Client: The target is a glutaredoxin domain-containing protein from an unclassified Caldivirga: MEYGKPYKQPGSVPVAVEFVIITAQWEVGIGLVRHYCRALINRGFRCRLMMINEDNAKDLLIRYGVREGIVKIPLILMINSGGVRVMSIDDLREFTRG

The starting minibinder is: MSELLKIFLKAIEKGKIAESKKEAEELKKILEKLMKKAEKAGEKGKKEIRREIIKKLIDFADKNQLNPSEFSLEDIFDILGLDDSSLEKLIKEQ

Co-folded model of the target and the binder:
């Protein structure tokens, strides 16, 4: 499944792509995903960091991040008009670089 | 023994014990009640109850800082002293 191209340099900054990252305050990699989220925002993307204690984060986690009774965090979602892509941390790193 | 159970037992051993045990007993009772409702529910009701159960298990893991970054919701049942194959099946359905 392909994901939409973010907008650069129109007169305003309409964003076709949003990133949602769901994790916990105690999760060891939280600093890294915060860093990537800030980097994406600085490039004009939308990025939301959510904690698993938030009810709407749990809804997303149940839909996209629970498989066979196993929960994986951080859950990284790339959302565009075409749908939702679950990304790995490596996918996010590569996307953030370029 | 699951990694989550080891973490939880370490927390008990370190003397943060009474609140964690009380929380575990309260959650066990809630899950038992929810499973009784699920047994009587249609498919849509079962899906709604599954979501509620998973949310409560996630909250328990979060409150007790049951890290690692990947965990089995079934491993929480060991902590709670639950042995319920119907609950396990319900959790694993999508």
């Amino acid at each position: 499944m392909e994901y939409g191209k973010p907008y650069k340099q129109p007169g305003s900054v309409p964003v076709a792509v949003e990133f949602v990252i769901i994790t916990a305050q105690w999760e060891v990699g939280i600093g890294l995903v915060r860093h990537y989220c800030r980097a994406l925002i600085n490039r004009g993307f939308r990025c939301r960091l959510m904690m698993i204690n938030e009810d709407n984060a749990k809804d997303l986690l149940i839909r996209y991040g629970v498989r066979e009774g196993i929960v994986k965090i951080p859950l990284i979602l790339m959302i565009n008009s075409g749908g939702v892509r679950v990304m790995s941390i490596d996918d996010l790193r590569e996307f953030t670089r370029g | 023994m699951s990694e989550l159970l080891k973490i939880f037992l370490k927390a008990i051993e370190k003397g943060k014990i009474a609140e964690s045990k009380k929380e575990a007993e309260e959650l066990k009772k809630i899950l038992e009640k929810l499973m009784k409702k699920a047994e009587k529910a249609g498919e849509k009701g079962k899906k709604e109850i599954r979501r509620e159960i998973i949310k409560k298990l996630i909250d328990f893991a979060d409150k007790n800082q049951l890290n690692p970054s990947e965990f089995s919701l079934e491993d929480i049942f060991d902590i709670l002293g639950l042995d319920d194959s119907s609950l396990e099946k319900l959790i694993k359905e999508q």

Consultant: All structures and binding changes here are computed predictions, not measurements.

Client: The first trial is Arg51→Asn, in the binder's third helix. The arginine forms a salt bridge with target Asp59 and rests against target Ile62. Does the mutation improve complementarity?

Consultant: No, predicted binding is essentially unchanged, so the starting design remains the parent. Asn51 keeps the Ile62 contact but loses the salt bridge, which suggests that this charge pair is dispensable.

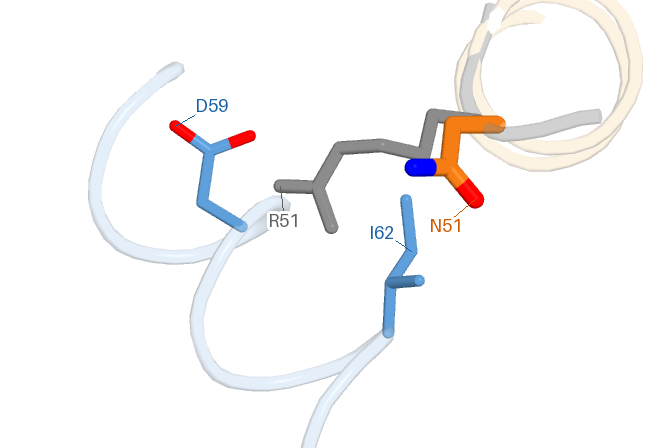
Arg51→Asn near target Asp59 and Ile62, with the old side chain gray, the new one orange and target residues blue. These views use one predicted model apiece and draw its polar contacts as dashes; only those that persist from model to model count as bonds in the text.

Client: Take Ile58→Val, Ala61→Lys and Pro68→Gly. In helix 3, Ile58 lies against target Ile52, Lys58 and Leu61. Ala61 and the loop residue Pro68 only graze target Trp26. Is that better or worse than the parent?

Consultant: Far worse, by prediction. No reliable bound arrangement emerges. Valine may underfill a hydrophobic contact, or lysine may crowd the tryptophan, but the three mutations cannot be separated.

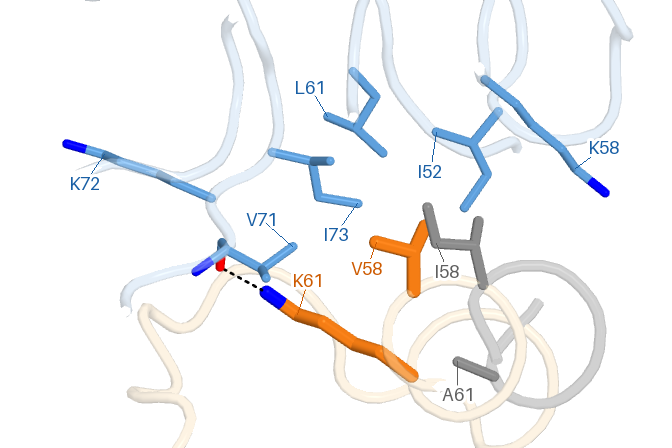
Ile58→Val and Ala61→Lys, with target Ile52, Lys58, Leu61, Val71, Lys72 and Ile73.

Client: I need a binder at least as good as the parent. Gln65 and Asn67, in the loop after helix 3, both touch target Trp26. Does Gln65→Tyr with Asn67→Gly clear that bar?

Consultant: Yes, it is predicted to surpass it, and becomes the parent. Tyr65 sits against Trp26, while Gly67 hardly reaches it. An aromatic ring may suit the tryptophan's broad face, and glycine may ease the loop's turn; either could be responsible.

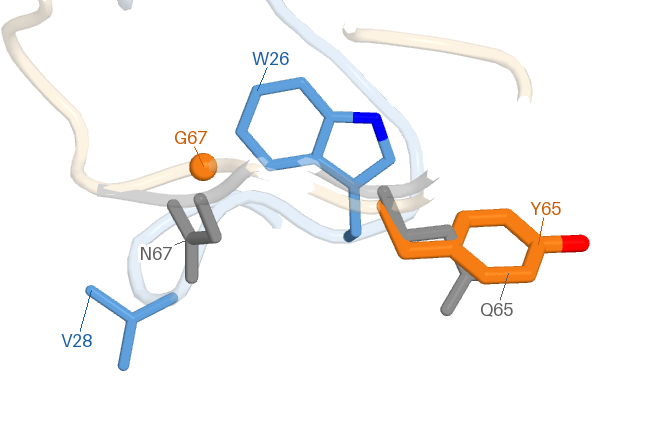
Asn67→Gly and Gln65→Tyr beside target Trp26 and Val28.

Client: Would Lys55→Leu, Tyr65→Phe and Lys92→Arg be a gain or a loss? Lys55, in helix 3, makes salt bridges with target Asp55 and Asp59 and touches target Lys58 and Ile62. Tyr65 meets target Trp26, and Lys92, in helix 5, meets target Glu68.

Consultant: A predicted loss. Phe65 and Arg92 keep their partners, and binder Ile54 and Ile58 pick up target Val66 and Val71, respectively. Leu55 retains the nonpolar contacts but cannot pair with the aspartates, the likeliest cost, though it is not isolated.

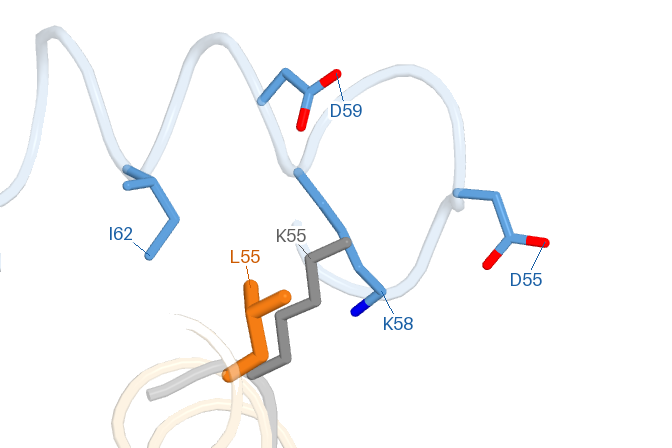
Lys55→Leu among target Asp55, Lys58, Asp59 and Ile62.

Client: Ala61 and Pro68 skim target Trp26. Ser69, in the loop, hydrogen-bonds to target Glu27 and pairs its backbone with that of target Ile73. If Ala61→Val, Pro68→Leu and Ser69→Arg were made, would binding suffer?

Consultant: No, it is expected to improve, and this becomes the parent. Val61 settles against Trp26, Leu68 brushes Trp26 and Ile73, and Arg69 forms a salt bridge with Glu27 while keeping the backbone bond. The charge pair and fuller contact with the tryptophan are both plausible contributors.

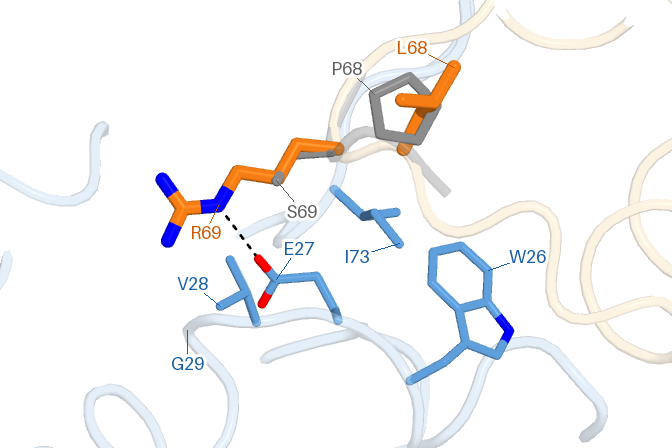
Ser69→Arg and Pro68→Leu, with target Trp26, Glu27, Val28, Gly29 and Ile73.

Client: Phe71, on the binder's strand, lies against target Val71, and their backbones hydrogen-bond. Does Phe71→Asn improve the fit?

Consultant: No, predicted binding is far worse, and the binder has no dependable placement. Asparagine could make the same backbone bond, so the hydrophobic ring probably holds the paired strands in position.

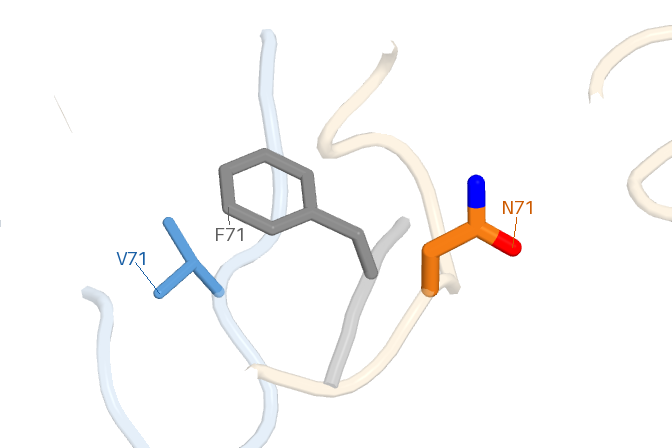
Phe71→Asn next to target Val71.

Client: Now Lys55→Tyr with Val61→Leu. The lysine bridges target Asp55 and Asp59, and the valine rests on target Trp26. Better or worse?

Consultant: Worse in the prediction, so the parent stays. Tyr55 hydrogen-bonds to Asp59 and the Asp55 backbone and touches target Lys58 and Ile62, while Leu61 has only a glancing contact with Trp26. Neutral hydrogen bonds may be a poor substitute for salt bridges here, though Leu61 could share the blame.

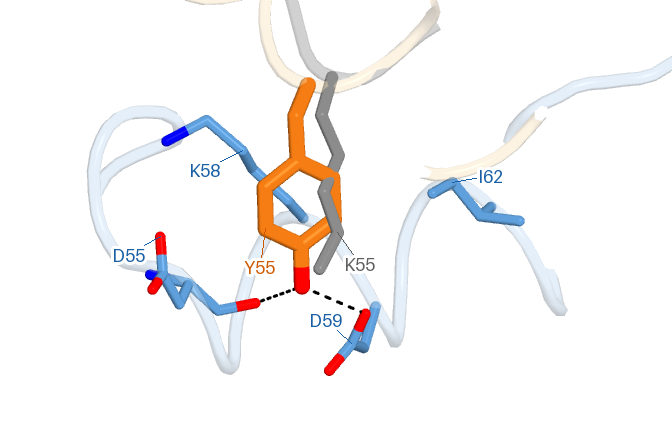
Lys55→Tyr with target Asp55, Lys58, Asp59 and Ile62.

Client: Asp62, at the end of helix 3, hydrogen-bonds to target Trp26 through both side chain and backbone, and touches target Ile52. Does Asp62→Glu at least match the parent?

Consultant: No, it is predicted to fall short. Glu62 contacts target Ile52 and Asn53 but loses the bonds to Trp26. The charge is the same, so the extra carbon probably carries the carboxylate out of position.

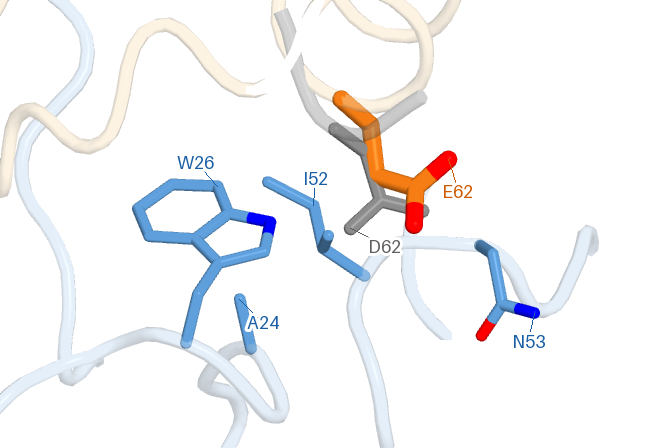
Asp62→Glu near target Ala24, Trp26, Ile52 and Asn53.

Client: Leu73, in helix 4, makes a backbone hydrogen bond with target Gly69 and nestles against that residue and target Val71. Would Leu73→Ala be a gain or a loss?

Consultant: A computed loss. The backbone bond survives, but the side-chain contacts go. Binder Ile54 gains target Val66, while binder Lys55 loses its bridge to target Asp55. Alanine seems too small to cover this hydrophobic patch.

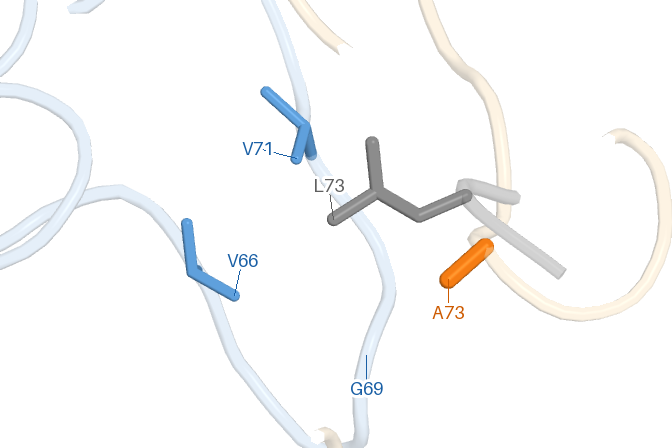
Leu73→Ala with target Val66, Gly69 and Val71.

Client: Would binding suffer with Asp62→Thr, Arg69→Lys and Leu73→Phe? On the target, Asp62 bonds to Trp26, Arg69 pairs with Glu27, and Leu73 covers Gly69 and Val71.

Consultant: Yes, it is predicted to suffer. Lys69 keeps the salt bridge and Phe73 adds target Val66, but Thr62 touches only target Ile52. Binder Leu66 gains Trp26 as binder Val61 loses it, and binder Lys92 leaves target Glu68. The missing hydrogen bonds at 62 are a likely cause, as with glutamate, though the other mutations may contribute.

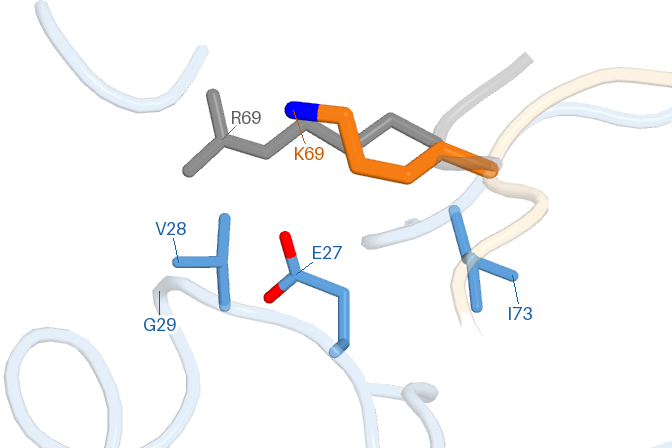
Arg69→Lys with target Glu27, Val28, Gly29 and Ile73.

Client: Gly67 lightly touches target Trp26, and Phe71 lies on target Val71. Does Gly67→Ser with Phe71→Trp improve complementarity?

Consultant: No, modelled binding worsens. Ser67 remains peripheral, while Trp71 keeps the backbone bond and Val71 contact and also reaches target Ile73. The contacts do not explain the decline; the larger ring or the loss of glycine's flexibility might introduce strain.

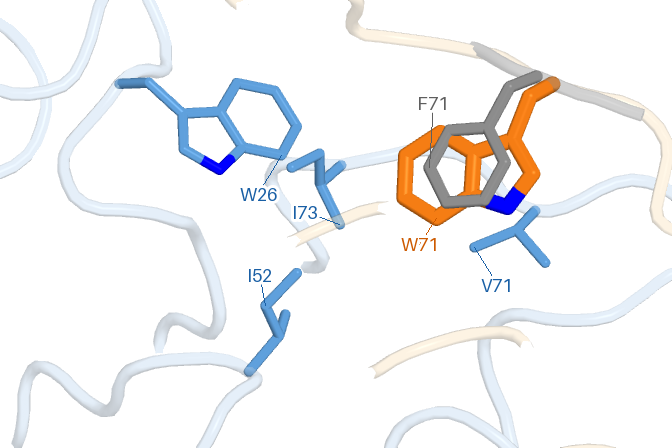
Phe71→Trp among target Trp26, Ile52, Val71 and Ile73.

Client: Ile91, in helix 5, just brushes target Gly69. Does Ile91→Tyr leave binding better or worse?

Consultant: Far worse, according to the prediction. Tyr91 skims target Glu68 and Gly69, and binder Lys92 loses its Glu68 contact. So small a change in contacts hardly accounts for the drop, but the bulky ring may shift the helix against this target loop.

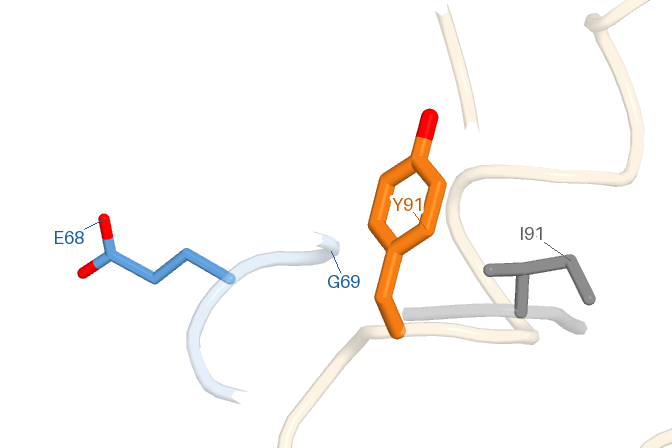
Ile91→Tyr near target Glu68 and Gly69, with the old binder laid onto the new pose.

Client: Ile54, in helix 3, touches target Ile62, and Leu73 covers target Gly69 and Val71. Does Ile54→Thr with Leu73→Val meet the parent's standard?

Consultant: No, it is expected to fall far short. Thr54 still meets Ile62, but Val73 keeps only its backbone bond. Binder Ile58 gains Val71, yet binder Asp62 loses its backbone bond to target Trp26, and binder Lys92 loses target Glu68. Shortening residue 73 probably hurts, as with alanine, and a polar residue at 54 may add to the cost.

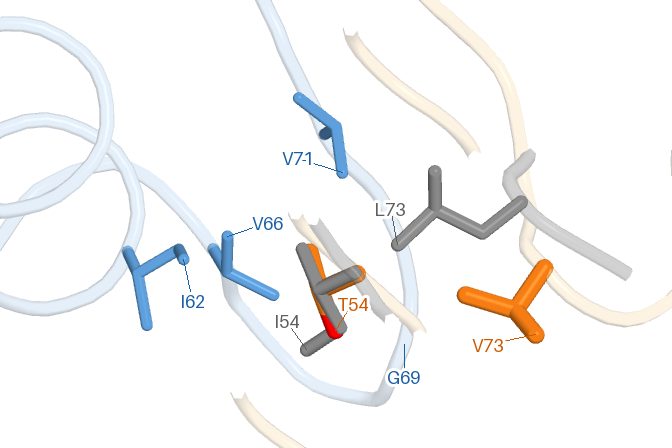
Leu73→Val and Ile54→Thr, with target Ile62, Val66, Gly69 and Val71.

Client: Are Asp62→Leu, Glu70→Arg and Ile91→Leu a gain or a loss? Asp62 bonds to target Trp26, the strand residue Glu70 lies against target Ile70 and Lys72, and Ile91 grazes target Gly69.

Consultant: A large predicted loss. Leu62 touches Trp26 and target Ile52 without hydrogen bonds, Arg70 keeps its neighbors, and Leu91 has no lasting target contact. Binder Val61 and Lys92 also lose their partners. Both the lost bonds and a positive charge beside Lys72 are plausible causes.

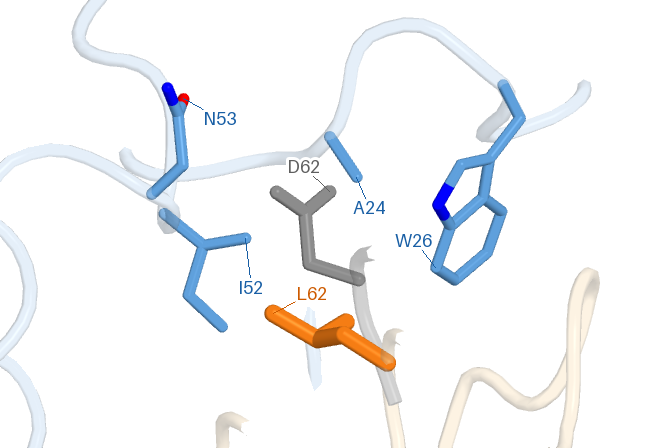
Asp62→Leu near target Ala24, Trp26, Ile52 and Asn53.

Client: Leu68, in the loop, makes only light contact with target Trp26 and Ile73. If Leu68→Gly were made, would binding suffer?

Consultant: No, predicted binding improves, and this is the new parent. Gly68 stays marginally in touch with both, and binder Asp59 rests more closely against target Lys58. Glycine may let the loop adopt a more comfortable shape. This also hints that Gly68 was not the problem when it accompanied Val58 and Lys61, although the loop was different then.

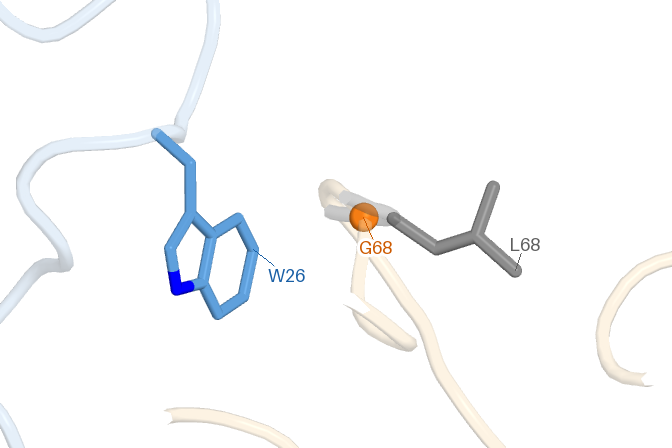
Leu68→Gly beside target Trp26.

Client: Arg51 forms its salt bridge with target Asp59, and Ile91 skims target Gly69. Does Arg51→Ala with Ile91→Val improve the fit?

Consultant: No, computed binding is about equal, and the parent is retained. Ala51 gives up the bridge and just reaches target Ile62, while Val91 still skims Gly69. Again the arginine looks optional, and a smaller branched residue seems tolerated at 91.

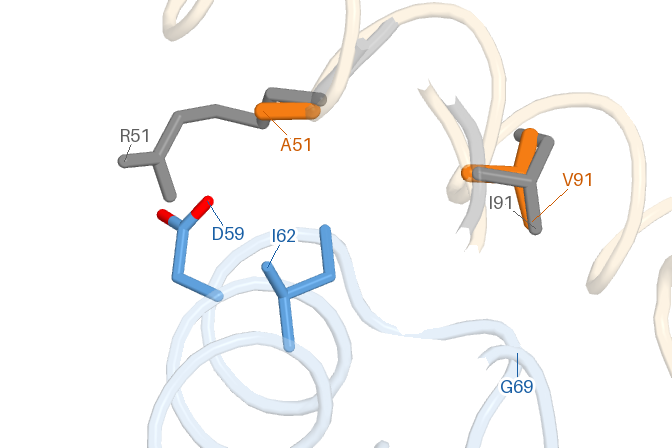
Arg51→Ala and Ile91→Val, with target Asp59, Ile62 and Gly69.

Client: Consider Leu5→Ala, Ile7→Ala and Gly68→Leu. The first two, in helix 1, have no persistent target contact, and Gly68 brushes target Trp26 and Ile73. Better or worse?

Consultant: Worse, by prediction, so the parent stands. The alanines stay clear of the target, and Leu68 makes the same faint contacts as glycine. Restoring leucine probably undoes the earlier gain, and trimming helix 1 could also loosen the binder's fold.

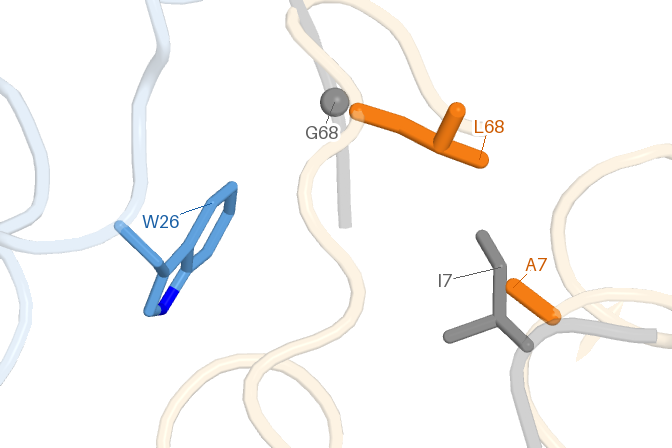
Gly68→Leu and Ile7→Ala, with target Trp26.

Client: Which design is best overall?

Consultant: The one carrying Ala61→Val, Gln65→Tyr, Asn67→Gly, Pro68→Gly and Ser69→Arg. It is predicted to bind far better than the starting design, with a confidently modelled interface.

Its sequence is: MSELLKIFLKAIEKGKIAESKKEAEELKKILEKLMKKAEKAGEKGKKEIRREIIKKLIDFVDKNYLGGREFSLEDIFDILGLDDSSLEKLIKEQ

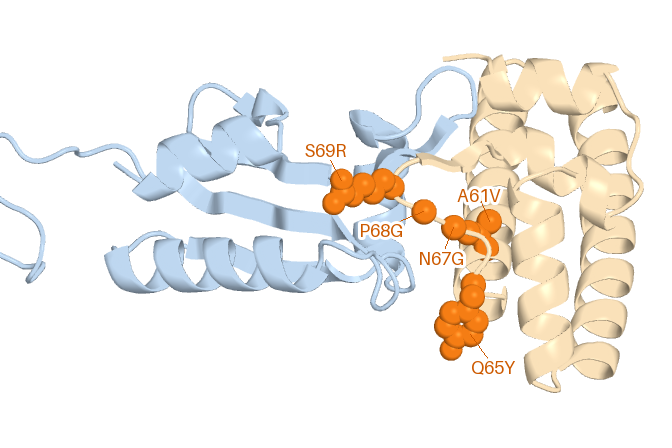
The whole final complex, with the target pale blue, the binder pale orange and side chains that differ from the start as orange spheres.

Client: What does this target want from a binder?

Consultant: The predictions favor backbone pairing from binder residues 69, 71 and 73 to target Ile73, Val71 and Gly69, supported by hydrophobic side chains. Single mutations argue most clearly for keeping Phe71 and Leu73 over target Val71, and Asp62 for its hydrogen bond to target Trp26. Glycine is preferred to leucine at binder position 68.

Evidence from combined mutations favors binder Tyr65 against target Trp26, with Val61 and Gly67 nearby, and binder Arg69 opposite target Glu27. It also supports keeping binder Lys55 between target Asp55 and Asp59, hydrophobic Ile54 and Ile58 against the target's helix, and Glu70 beside target Lys72. Binder position 51 appears forgiving.

The changes to avoid in the binder are a small polar residue at 71, a shorter side chain at 73, a bulky ring at 91, anything that breaks the hydrogen bonding at 62, and probably loss of the charge at 55.